# Redesigning an antibody Fv against a Mobiluncus mulieris toxin

The target was the toxin component of a toxin-antitoxin system from Mobiluncus mulieris: MSKIIPSAYKHGFTDADILCAWDNYVWQIVEVQEPPKVIRLGYDSKARALEVGGVFDSEDWLIIHAMKARKKYLQQVPMPVRGYLL

The starting Fv, with heavy chain (HC) and light chain (LC) each numbered sequentially: VH: EVQLVESGGGLVQPGGSLRLSCAASGFTISLDAMSWVRQAPGKGLEWVSVIEIPGSTNYADSVKGRFTISRHNSKNTLYLQMNSLRAEDTAVYYCARKHNFITVWGQGTTVTVSS VL: DIVMTQSPSFLSASVGDRVTITCRASQGVNSYRLAWYQQKPGKAPKLLIYAASALESGVPSRFSGSGSGTEFTLTISSLQPEDFATYYCQQNGKYNILTFGQGTKLEIK

Predicted structure:
């Protein structure tokens, strides 16, 4: 029950790419606790490391953002895990 | 301090029902995957069920169709509704917070299914 | 379905020994999805190692993890009295489905 909204397509990733990284994430970062907002770092179907942003709107996660993983989020991942995303 | 406290275990006859509760404190339950893991007497750990927001749930084959995981976000509480209980469901049931990995376990609540 | 099989299931060792526990997966798993837990009698499990080799905060450095693909190991370099427990490997599957190994009980010799 994740819904992808138009802003998530801005960087040209497909539904399949975004959901692959979102559902099978390597590491999740909580950005905001209330309302819940997270960044999931995972691989898409082409083995690219993506950052996928979601906001919880009382019933569903809305996927609002997807792009190649940026250094600012990669640096928040523990070093042993970060190697899997580089 | 992050804590998980299970309750609702007890003795029940085969075919009966129980509802387990897990009260969470120190974090917002809707932010993480929450799971139930059980351990039969003298046996190893067995995953039972997981819930993610928004309502994505999965179950072990041994409990599918009989058990239902849910949560009440405003009460910060996880539930496991167990129906059609069998002797092999006898176990300690742990509530588990999964923040990338299971980082917090409750102390467990015991369910005994016996005539 | 991935089956996690630990070897040995039971191990007897002395304080000071080097102990190695192996976890084998029925198909390849990503190392970042592999964890090790310690459980003492009457207590809930405790996370030791995540992502195959990363030590959880507060875990003594005598614990280490390694491996990839289908074979992973947990090593205790110099066994201490408090290390006698049951150890479980666990992989974190798609959609947060979890699979545990059957456990390795480590007892004092």
């Amino acid at each position: 029950m994740s819904k992808i909204i138009p802003s998530a397509y801005k960087h040209g990733f497909t539904d399949a790419d975004i959901l692959c990284a979102w559902d099978n994430y390597v590491w999740q970062i909580v950005e905001v606790q209330e309302p819940p907002k997270v960044i999931r770092l995972g691989y898409d179907s082409k083995a690219r490391a993506l950052e996928v942003g979601g906001v919880f709107d009382s019933e569903d996660w809305l996927i609002i953002h997807a792009m190649k993983a940026r250094k600012k989020y990669l640096q928040q991942v523990p070093m042993p895990v970060r190697g899997y995303l580089l | 301090e992050v804590q998980l406290v299970e309750s609702g275990g007890g003795l029940v006859q085969p075919g009966g029902s129980l509802r387990l509760s897990c009260a969470a404190s120190g974090f917002t339950i809707s932010l993480d995957a929450m799971s139930w893991v059980r351990q039969a007497p003298g046996k190893g750990l067995e995953w039972v069920s997981v819930i993610e927001i928004p309502g994505s749930t999965n179950y072990a084959d041994s409990v599918k169709g009989r058990f239902t995981i849910s949560r009440h976000n405003s009460k910060n509480t996880l539930y496991l509704q167990m129906n059609s209980l069998r002797a092999e469901d006898t176990a300690v049931y742990y509530c588990a917070r999964k923040h990338n990995f299971i980082t917090v376990w409750g102390q467990g609540t015991t369910v005994t299914v016996s005539s | 379905d991935i089956v996690m099989t630990q070897s040995p299931s039971f191990l007897s060792a002395s304080v000071g020994d080097r102990v190695t526990i192996t976890c084998r997966a029925s198909q390849g798993v990503n190392s970042y999805r592999l964890a090790w837990y310690q459980q003492k009698p009457g207590k809930a499990p405790k996370l030791l190692i995540y992502a195959a080799s990363a030590l959880e905060s507060g875990v003594p450095s005598r614990f280490s993890g390694s491996g990839s693909g289908t074979e992973f190991t947990l090593t205790i370099s110099s066994l201490q009295p408090e290390d006698f427990a049951t150890y479980y490997c666990q992989q974190n599957g798609k959609y947060n489905i979890l699979t545990f190994g059957q456990g390795t009980k480590l007892e004092i010799k």

All structures and all effects of sequence changes described here were computed predictions, not measurements.

## The light chain face and the heavy chain loops

The first design combined HC D32Y with LC S31Y and Y50I, and its modelled interaction was weaker than that of the starting Fv, which remained the reference, or best design so far. LC Tyr50 had rested against target Trp27, Pro78 and Val81, and LC Ser31 against target Tyr84, while HC Asp32 had no consistent partner. Losing the ring at LC 50 or adding bulk at the other sites may have hurt, but the new complex could not be placed reliably.

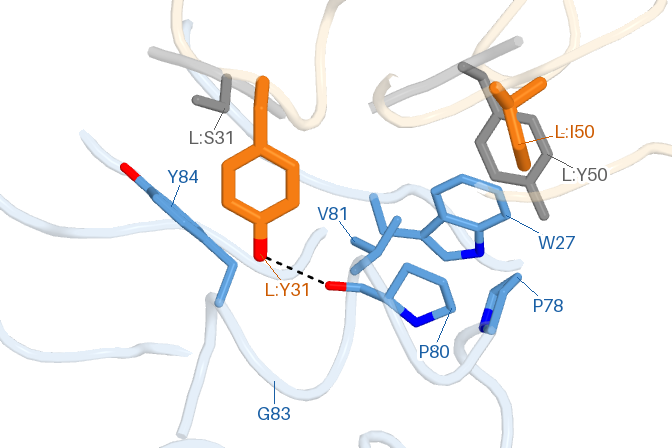
LC Y50I and S31Y near target Trp27, Pro78, Val81 and Tyr84, with old side chains in gray, new ones in orange and target residues in blue. In every panel, a dashed line is a polar contact in that particular model; the text counts only contacts that most of the models share.

HC L31T and P54A, together with LC A54I, left the modelled interaction about the same. HC Thr31 kept target Gln33 but lost leucine's contact with Val30. HC Ala54 settled against target Phe56 and Trp61, which proline had only grazed, and LC Ile54 reached beyond target Pro80 to Val81. Gains and losses may have cancelled, and the reference stood.

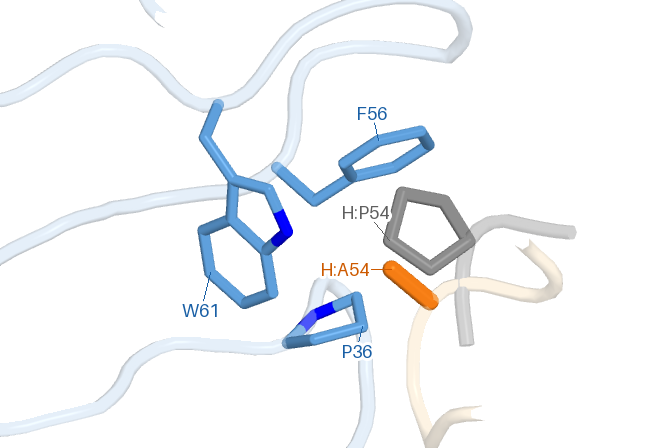
HC P54A beside target Pro36, Phe56 and Trp61, with the old binder laid onto the new pose.

The predicted interaction weakened with HC I53V and N100D plus LC Y50F and A51I. In the reference, HC Ile53 lay against target Phe56 and Trp61, and LC Ala51 brushed Val81 and Tyr84. HC Asn100 touched target Trp27 and hydrogen bonded to the backbone of Gln28. Aspartate lacks asparagine's side-chain hydrogen bond donor, a possible cost, but with four replacements and no dependable pose the cause stayed open.

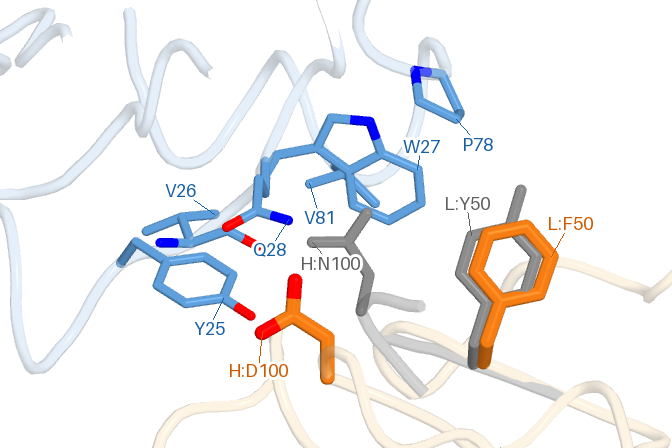
HC N100D and LC Y50F near target Trp27, Gln28, Pro78 and Val81, with the variant laid onto the earlier design's pose.

## HC Glu52 and the rim of the interface

HC E52L, tested alone, made the modelled interaction weaker. The glutamate had formed a salt bridge with target Arg40, and the leucine variant yielded no trustworthy pose. Leucine can neither balance arginine's charge nor accept its hydrogen bonds, so the lost pairing was the likely reason. Glu52 stayed.

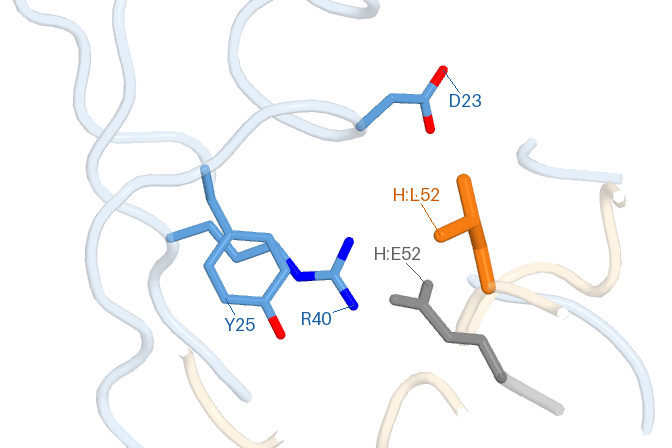
HC E52L near target Asp23, Tyr25 and Arg40.

A design carrying HC T28S and H99K with LC S53N and Y95N made no real difference to the prediction and was set aside. The faint contacts of HC Thr28 with target Gln33 and LC Tyr95 with target Asp23 disappeared, while LC Asn53 began to brush target Tyr84. HC 99 had no regular partner as either histidine or lysine. All four sites seemed peripheral in this pose.

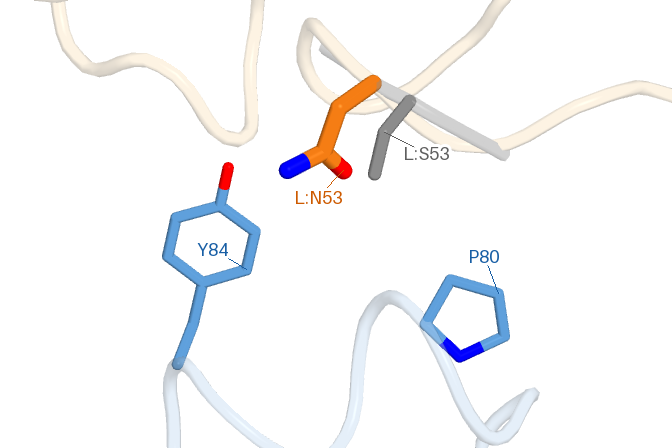
LC S53N near target Pro80 and Tyr84.

With LC S31D alone, the modelled interaction held level. Aspartate leaned on target Tyr84 as serine had, and its charge found no salt bridge, suggesting that another small side chain could supply this contact. The reference kept serine.

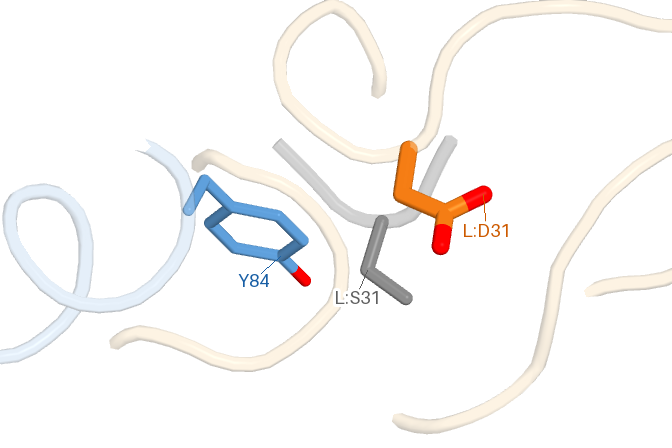
LC S31D beside target Tyr84.

HC I53L also left the predicted strength essentially unchanged, and it was not adopted. Isoleucine had touched both target Phe56 and Trp61. Leucine, equally hydrophobic but branched farther from the main chain, touched only Trp61 and added a backbone hydrogen bond to it, apparently an even trade.

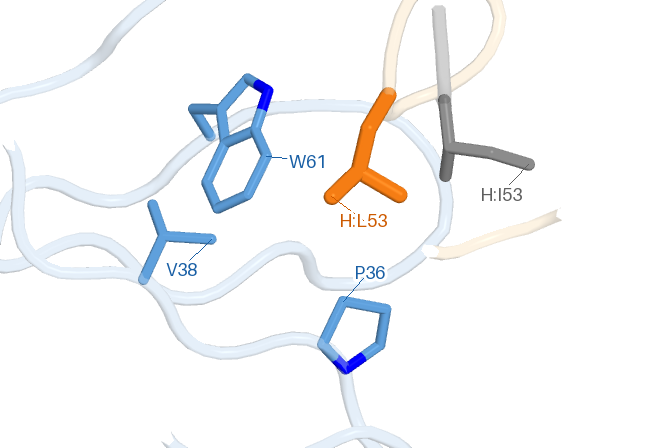
HC I53L near target Pro36, Val38 and Trp61, with the old binder laid onto the new pose.

Nor did LC Y95M shift the modelled interaction. Tyrosine had only skimmed target Asp23, and methionine made no lasting contact, so the ring probably contributed little. The starting Fv was still the reference.

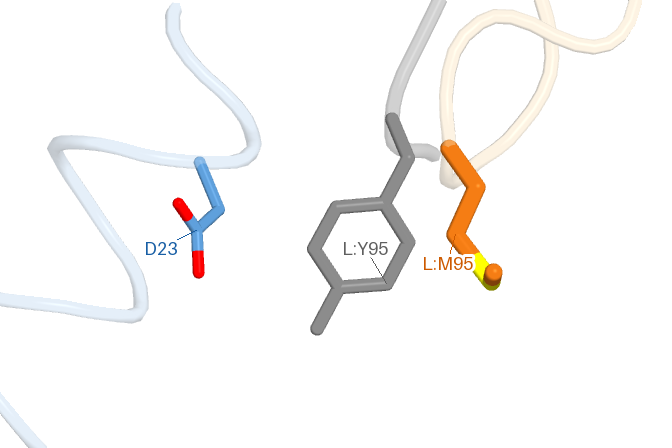
LC Y95M near target Asp23.

## CDR-H3 and the surrounding side chains

Combining HC L31F, P54L and N100H gave a weaker modelled interaction. Each replacement enlarged a residue at the target surface: Leu31 against target Val30 and Gln33, Pro54 close to Phe56 and Trp61, and Asn100 at Trp27 and Gln28. Crowding was plausible, although the predicted arrangement was too uncertain to show it.

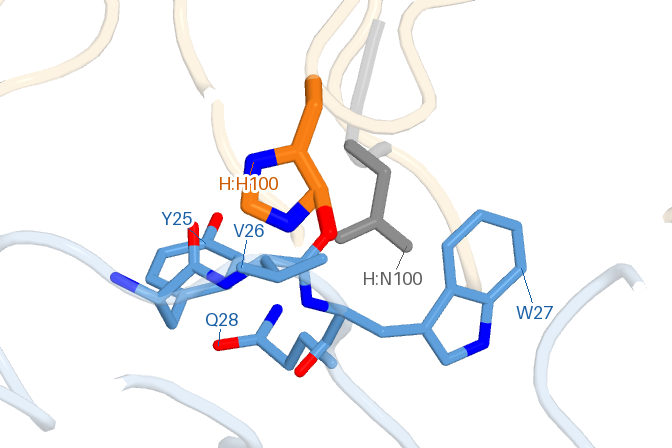
HC N100H beside target Tyr25, Val26, Trp27 and Gln28.

HC L31Q and N100R with LC Y32F and K94Q likewise weakened the predicted interaction. The design made HC 31 polar and put a long, charged side chain where HC Asn100 had bonded to the target backbone. It also removed the hydroxyl from LC Tyr32, which lay on target Val26 and Tyr84, and the charge from LC Lys94, which grazed target Asn24. No reliable pose emerged to separate these effects.

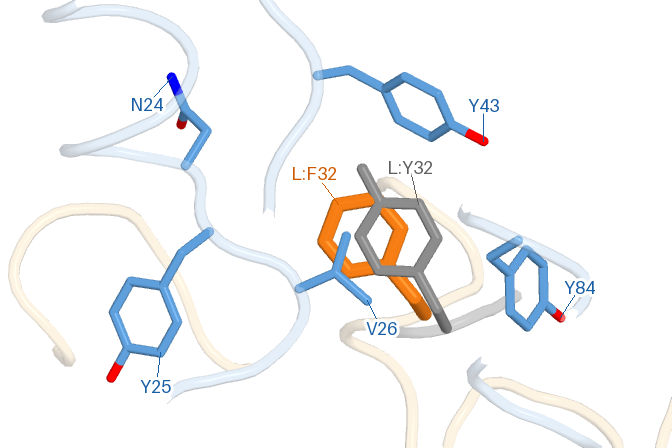
LC Y32F among target Asn24, Tyr25, Val26 and Tyr84.

The modelled interaction also fell with HC L31R and F101L plus LC Y50R, leaving the reference unchanged. Arginines took over the largely nonpolar contacts of HC Leu31 and LC Tyr50, and HC 101 lost a ring that had lightly touched target Trp27. Charge may have suited these surfaces poorly, though the new contacts could not be established.

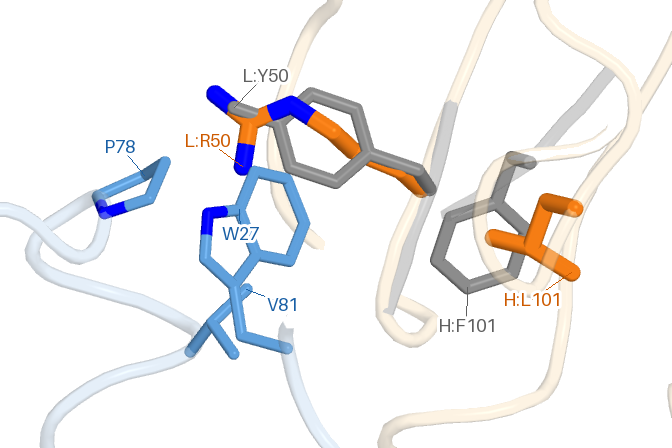
LC Y50R and HC F101L near target Trp27, Pro78 and Val81, with the variant laid onto the earlier design's pose.

## CDR-H1 and CDR-H2

HC S30L and S56P with LC S31P strengthened the modelled interaction, and this design became the reference. HC Ser30 had had no steady partner, whereas leucine reached target Pro36 and Phe56, a natural match for a hydrophobic side chain. HC 56 remained out of regular contact, and LC Pro31 kept serine's contact with target Tyr84. The leucine offered the most visible explanation, but the prolines might also have helped by restricting their loops.

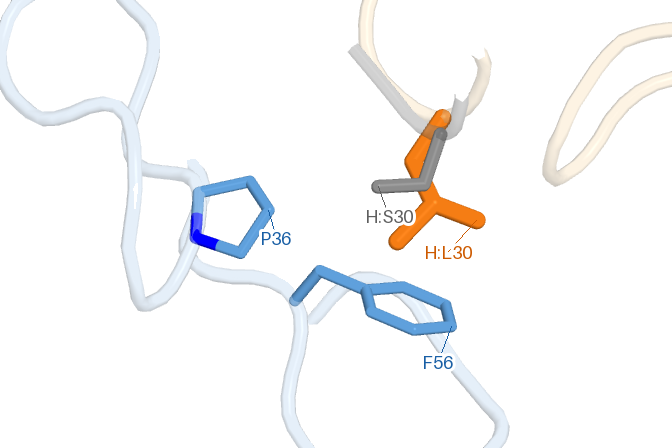
HC S30L beside target Pro36 and Phe56.

On this background, HC P54A alone made the predicted interaction stronger and was carried forward. Proline had pressed against target Trp61, while alanine only grazed Met1, Ser2 and Trp61. However, the salt bridge between HC Glu52 and target Arg40, missing from the preceding reference, returned. Removing the proline ring may have let the loop position its glutamate better.

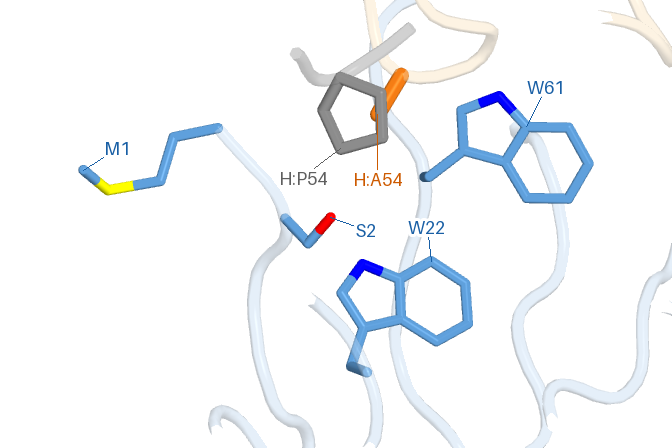
HC P54A near target Met1, Ser2, Trp22 and Trp61.

Next came HC L31S and I53L with LC S53N, which strengthened the modelled interaction again and gave a new reference. HC Leu31 had covered target Val30, Gln33 and Pro36 and made a backbone hydrogen bond to Gln28; serine merely brushed Val30 and Gln33. HC 53 left target Trp61, giving up its backbone hydrogen bond, and as leucine took over Val30 and Pro36. LC 53 swapped a light touch on target Pro80 for one on Tyr84.

Nearby, HC Leu30 gained contact with target Glu34, HC Pro56 with Trp61, and HC Glu52 a hydrogen bond to Gln28. Since I53L had been neutral in the starting Fv, the smaller residue at HC 31 may have made room for this rearrangement, though no design tested that separately.

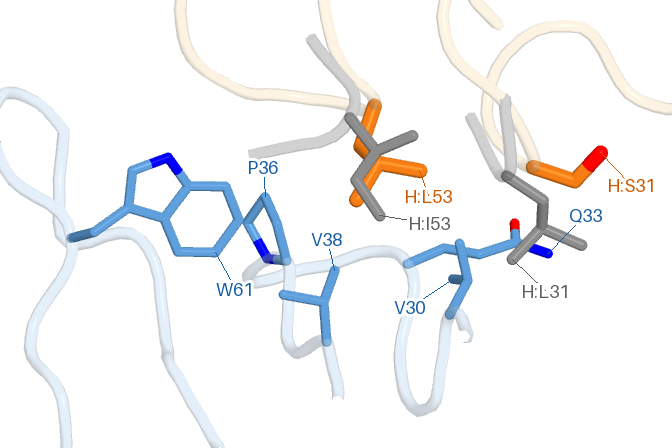
HC I53L and L31S near target Val30, Gln33, Pro36 and Trp61, with the old binder laid onto the new pose.

## The surface around target Trp27

HC H99K on its own weakened the modelled interaction and was not kept. Lysine, like histidine, only skimmed target Trp27, so the local contacts did not explain the result. Elsewhere, HC Ser31 moved against target Gln33 and HC Glu52 lost its hydrogen bond to Gln28, which hinted at an indirect cost.

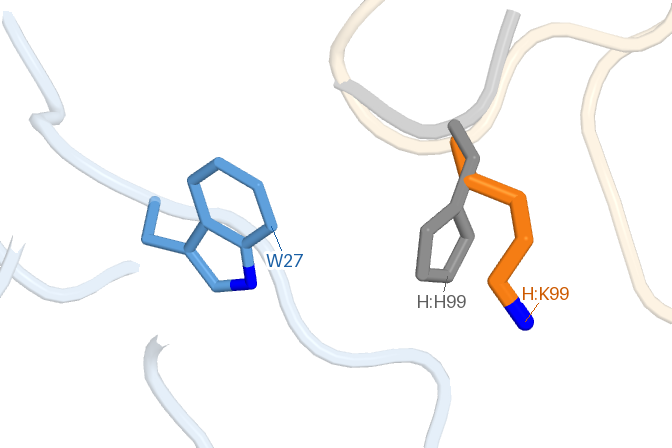
HC H99K beside target Trp27.

With HC L30N and N100W and LC Y50F, the predicted interaction became far weaker. HC Leu30 had been lying along target Gln33 and Glu34, and LC Tyr50 against target Pro78 and Val81. HC Asn100 had still been bonded to the target Gln28 backbone, a role a bulky tryptophan would probably struggle to fill. The complex could not be modelled with confidence, so no single replacement could be blamed.

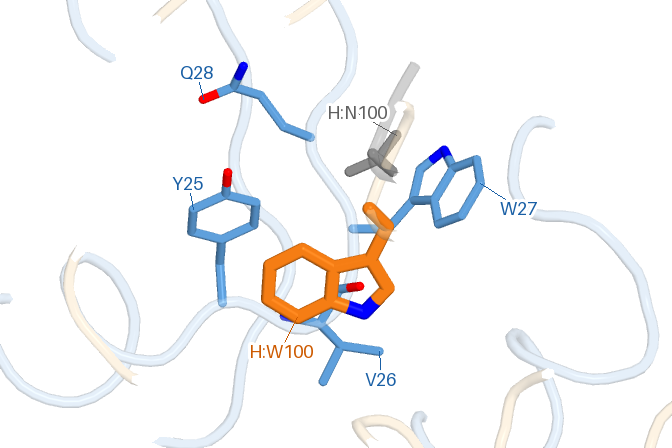
HC N100W beside target Tyr25, Val26, Trp27 and Gln28.

A large drop in the modelled interaction also followed HC L30Y and N100T with LC Y32M, and the reference stayed put. LC Tyr32 had hydrogen bonded to the backbone of target Asn24 while contacting Tyr25, Val26 and Tyr84, and methionine offered neither its ring nor its hydroxyl. Threonine shortened the polar reach of HC 100, and tyrosine added bulk at HC 30. Any of these could have mattered, as the pose was unresolved.

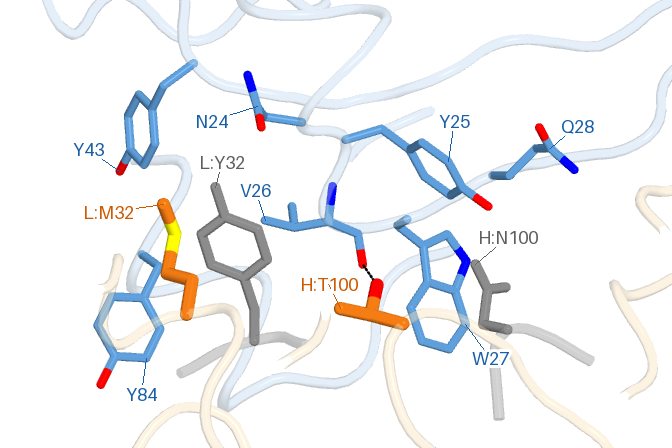
LC Y32M and HC N100T along target Asn24 to Gln28 and near Tyr84.

HC T28S, H99K and F101W together with LC A54I produced a stronger modelled interaction, and all four were kept. HC Trp101 spanned target Trp27 and Val81, where phenylalanine had reached only Trp27. LC Ile54 extended alanine's contact with target Pro80 to Val81, HC Lys99 now rested on target Trp27, and HC 28 still just brushed target Gln33.

HC Asn100 left target Trp27 and Gln28 to bond with the backbone of Tyr25 and Val26. LC Ala51 closed onto target Tyr84, while HC Glu52 lost its bond to Gln28. Fuller hydrophobic coverage around target Val81 was a plausible source of the gain. Still, H99K had weakened the prediction alone and A54I had appeared in a neutral design, so the credit belonged to the combination.

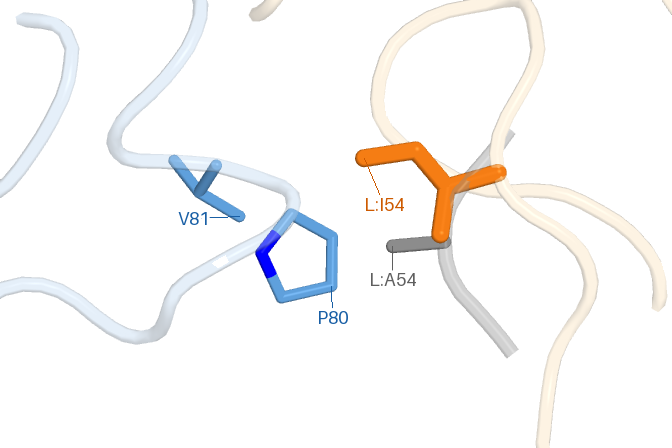
LC A54I beside target Pro80 and Val81.

## The complete interface

That last design was the best overall, with a confidently predicted interface and a far stronger modelled interaction than the starting Fv. It carried HC T28S, S30L, L31S, I53L, P54A, S56P, H99K and F101W, and LC S31P, S53N and A54I.

Its sequence was: VH: EVQLVESGGGLVQPGGSLRLSCAASGFSILSDAMSWVRQAPGKGLEWVSVIELAGPTNYADSVKGRFTISRHNSKNTLYLQMNSLRAEDTAVYYCARKKNWITVWGQGTTVTVSS VL: DIVMTQSPSFLSASVGDRVTITCRASQGVNPYRLAWYQQKPGKAPKLLIYAANILESGVPSRFSGSGSGTEFTLTISSLQPEDFATYYCQQNGKYNILTFGQGTKLEIK

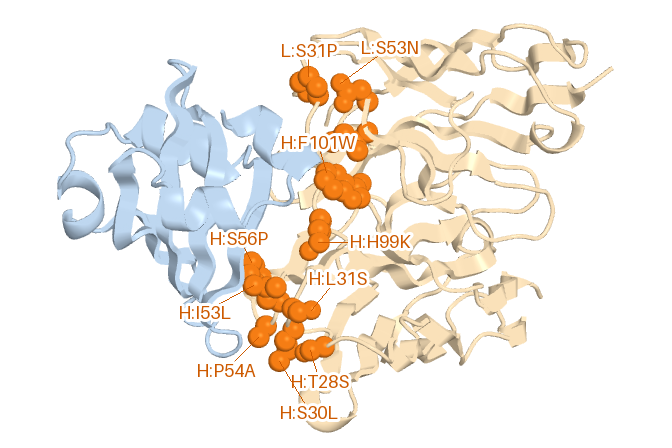
The final complex, with the target in pale blue, the binder in pale orange and side chains that differ from the start as orange spheres.

## What this target wants from a binder

The predictions favored nonpolar coverage of two target surfaces. On one, HC Trp101, LC Tyr50 and LC Ile54 surrounded target Val81, with Trp101 and HC Lys99 on target Trp27 and LC Pro31 and Ala51 against target Tyr84. On the other, HC Leu30, Leu53 and Ala54 covered target Val30, Gln33, Glu34 and Pro36, while HC Pro56 met target Phe56 and Trp61. Small residues at HC 31 and 54 suited this arrangement.

They also favored well-placed polar groups, most clearly an acidic side chain at HC 52 facing target Arg40. HC Asn100, LC Tyr32 and LC Arg33 hydrogen bonded to the target backbone between Asn24 and Val26, and LC Lys94 paired with target Asp23.

The predictions argued against leucine at HC 52 and against introducing HC Lys99 by itself. Every design that replaced HC Asn100, LC Tyr32 or LC Tyr50 also had a weaker modelled interaction, although always alongside other replacements. The favored course was to keep that asparagine and both tyrosines, preserve the salt bridge to target Arg40, and extend hydrophobic contact around them.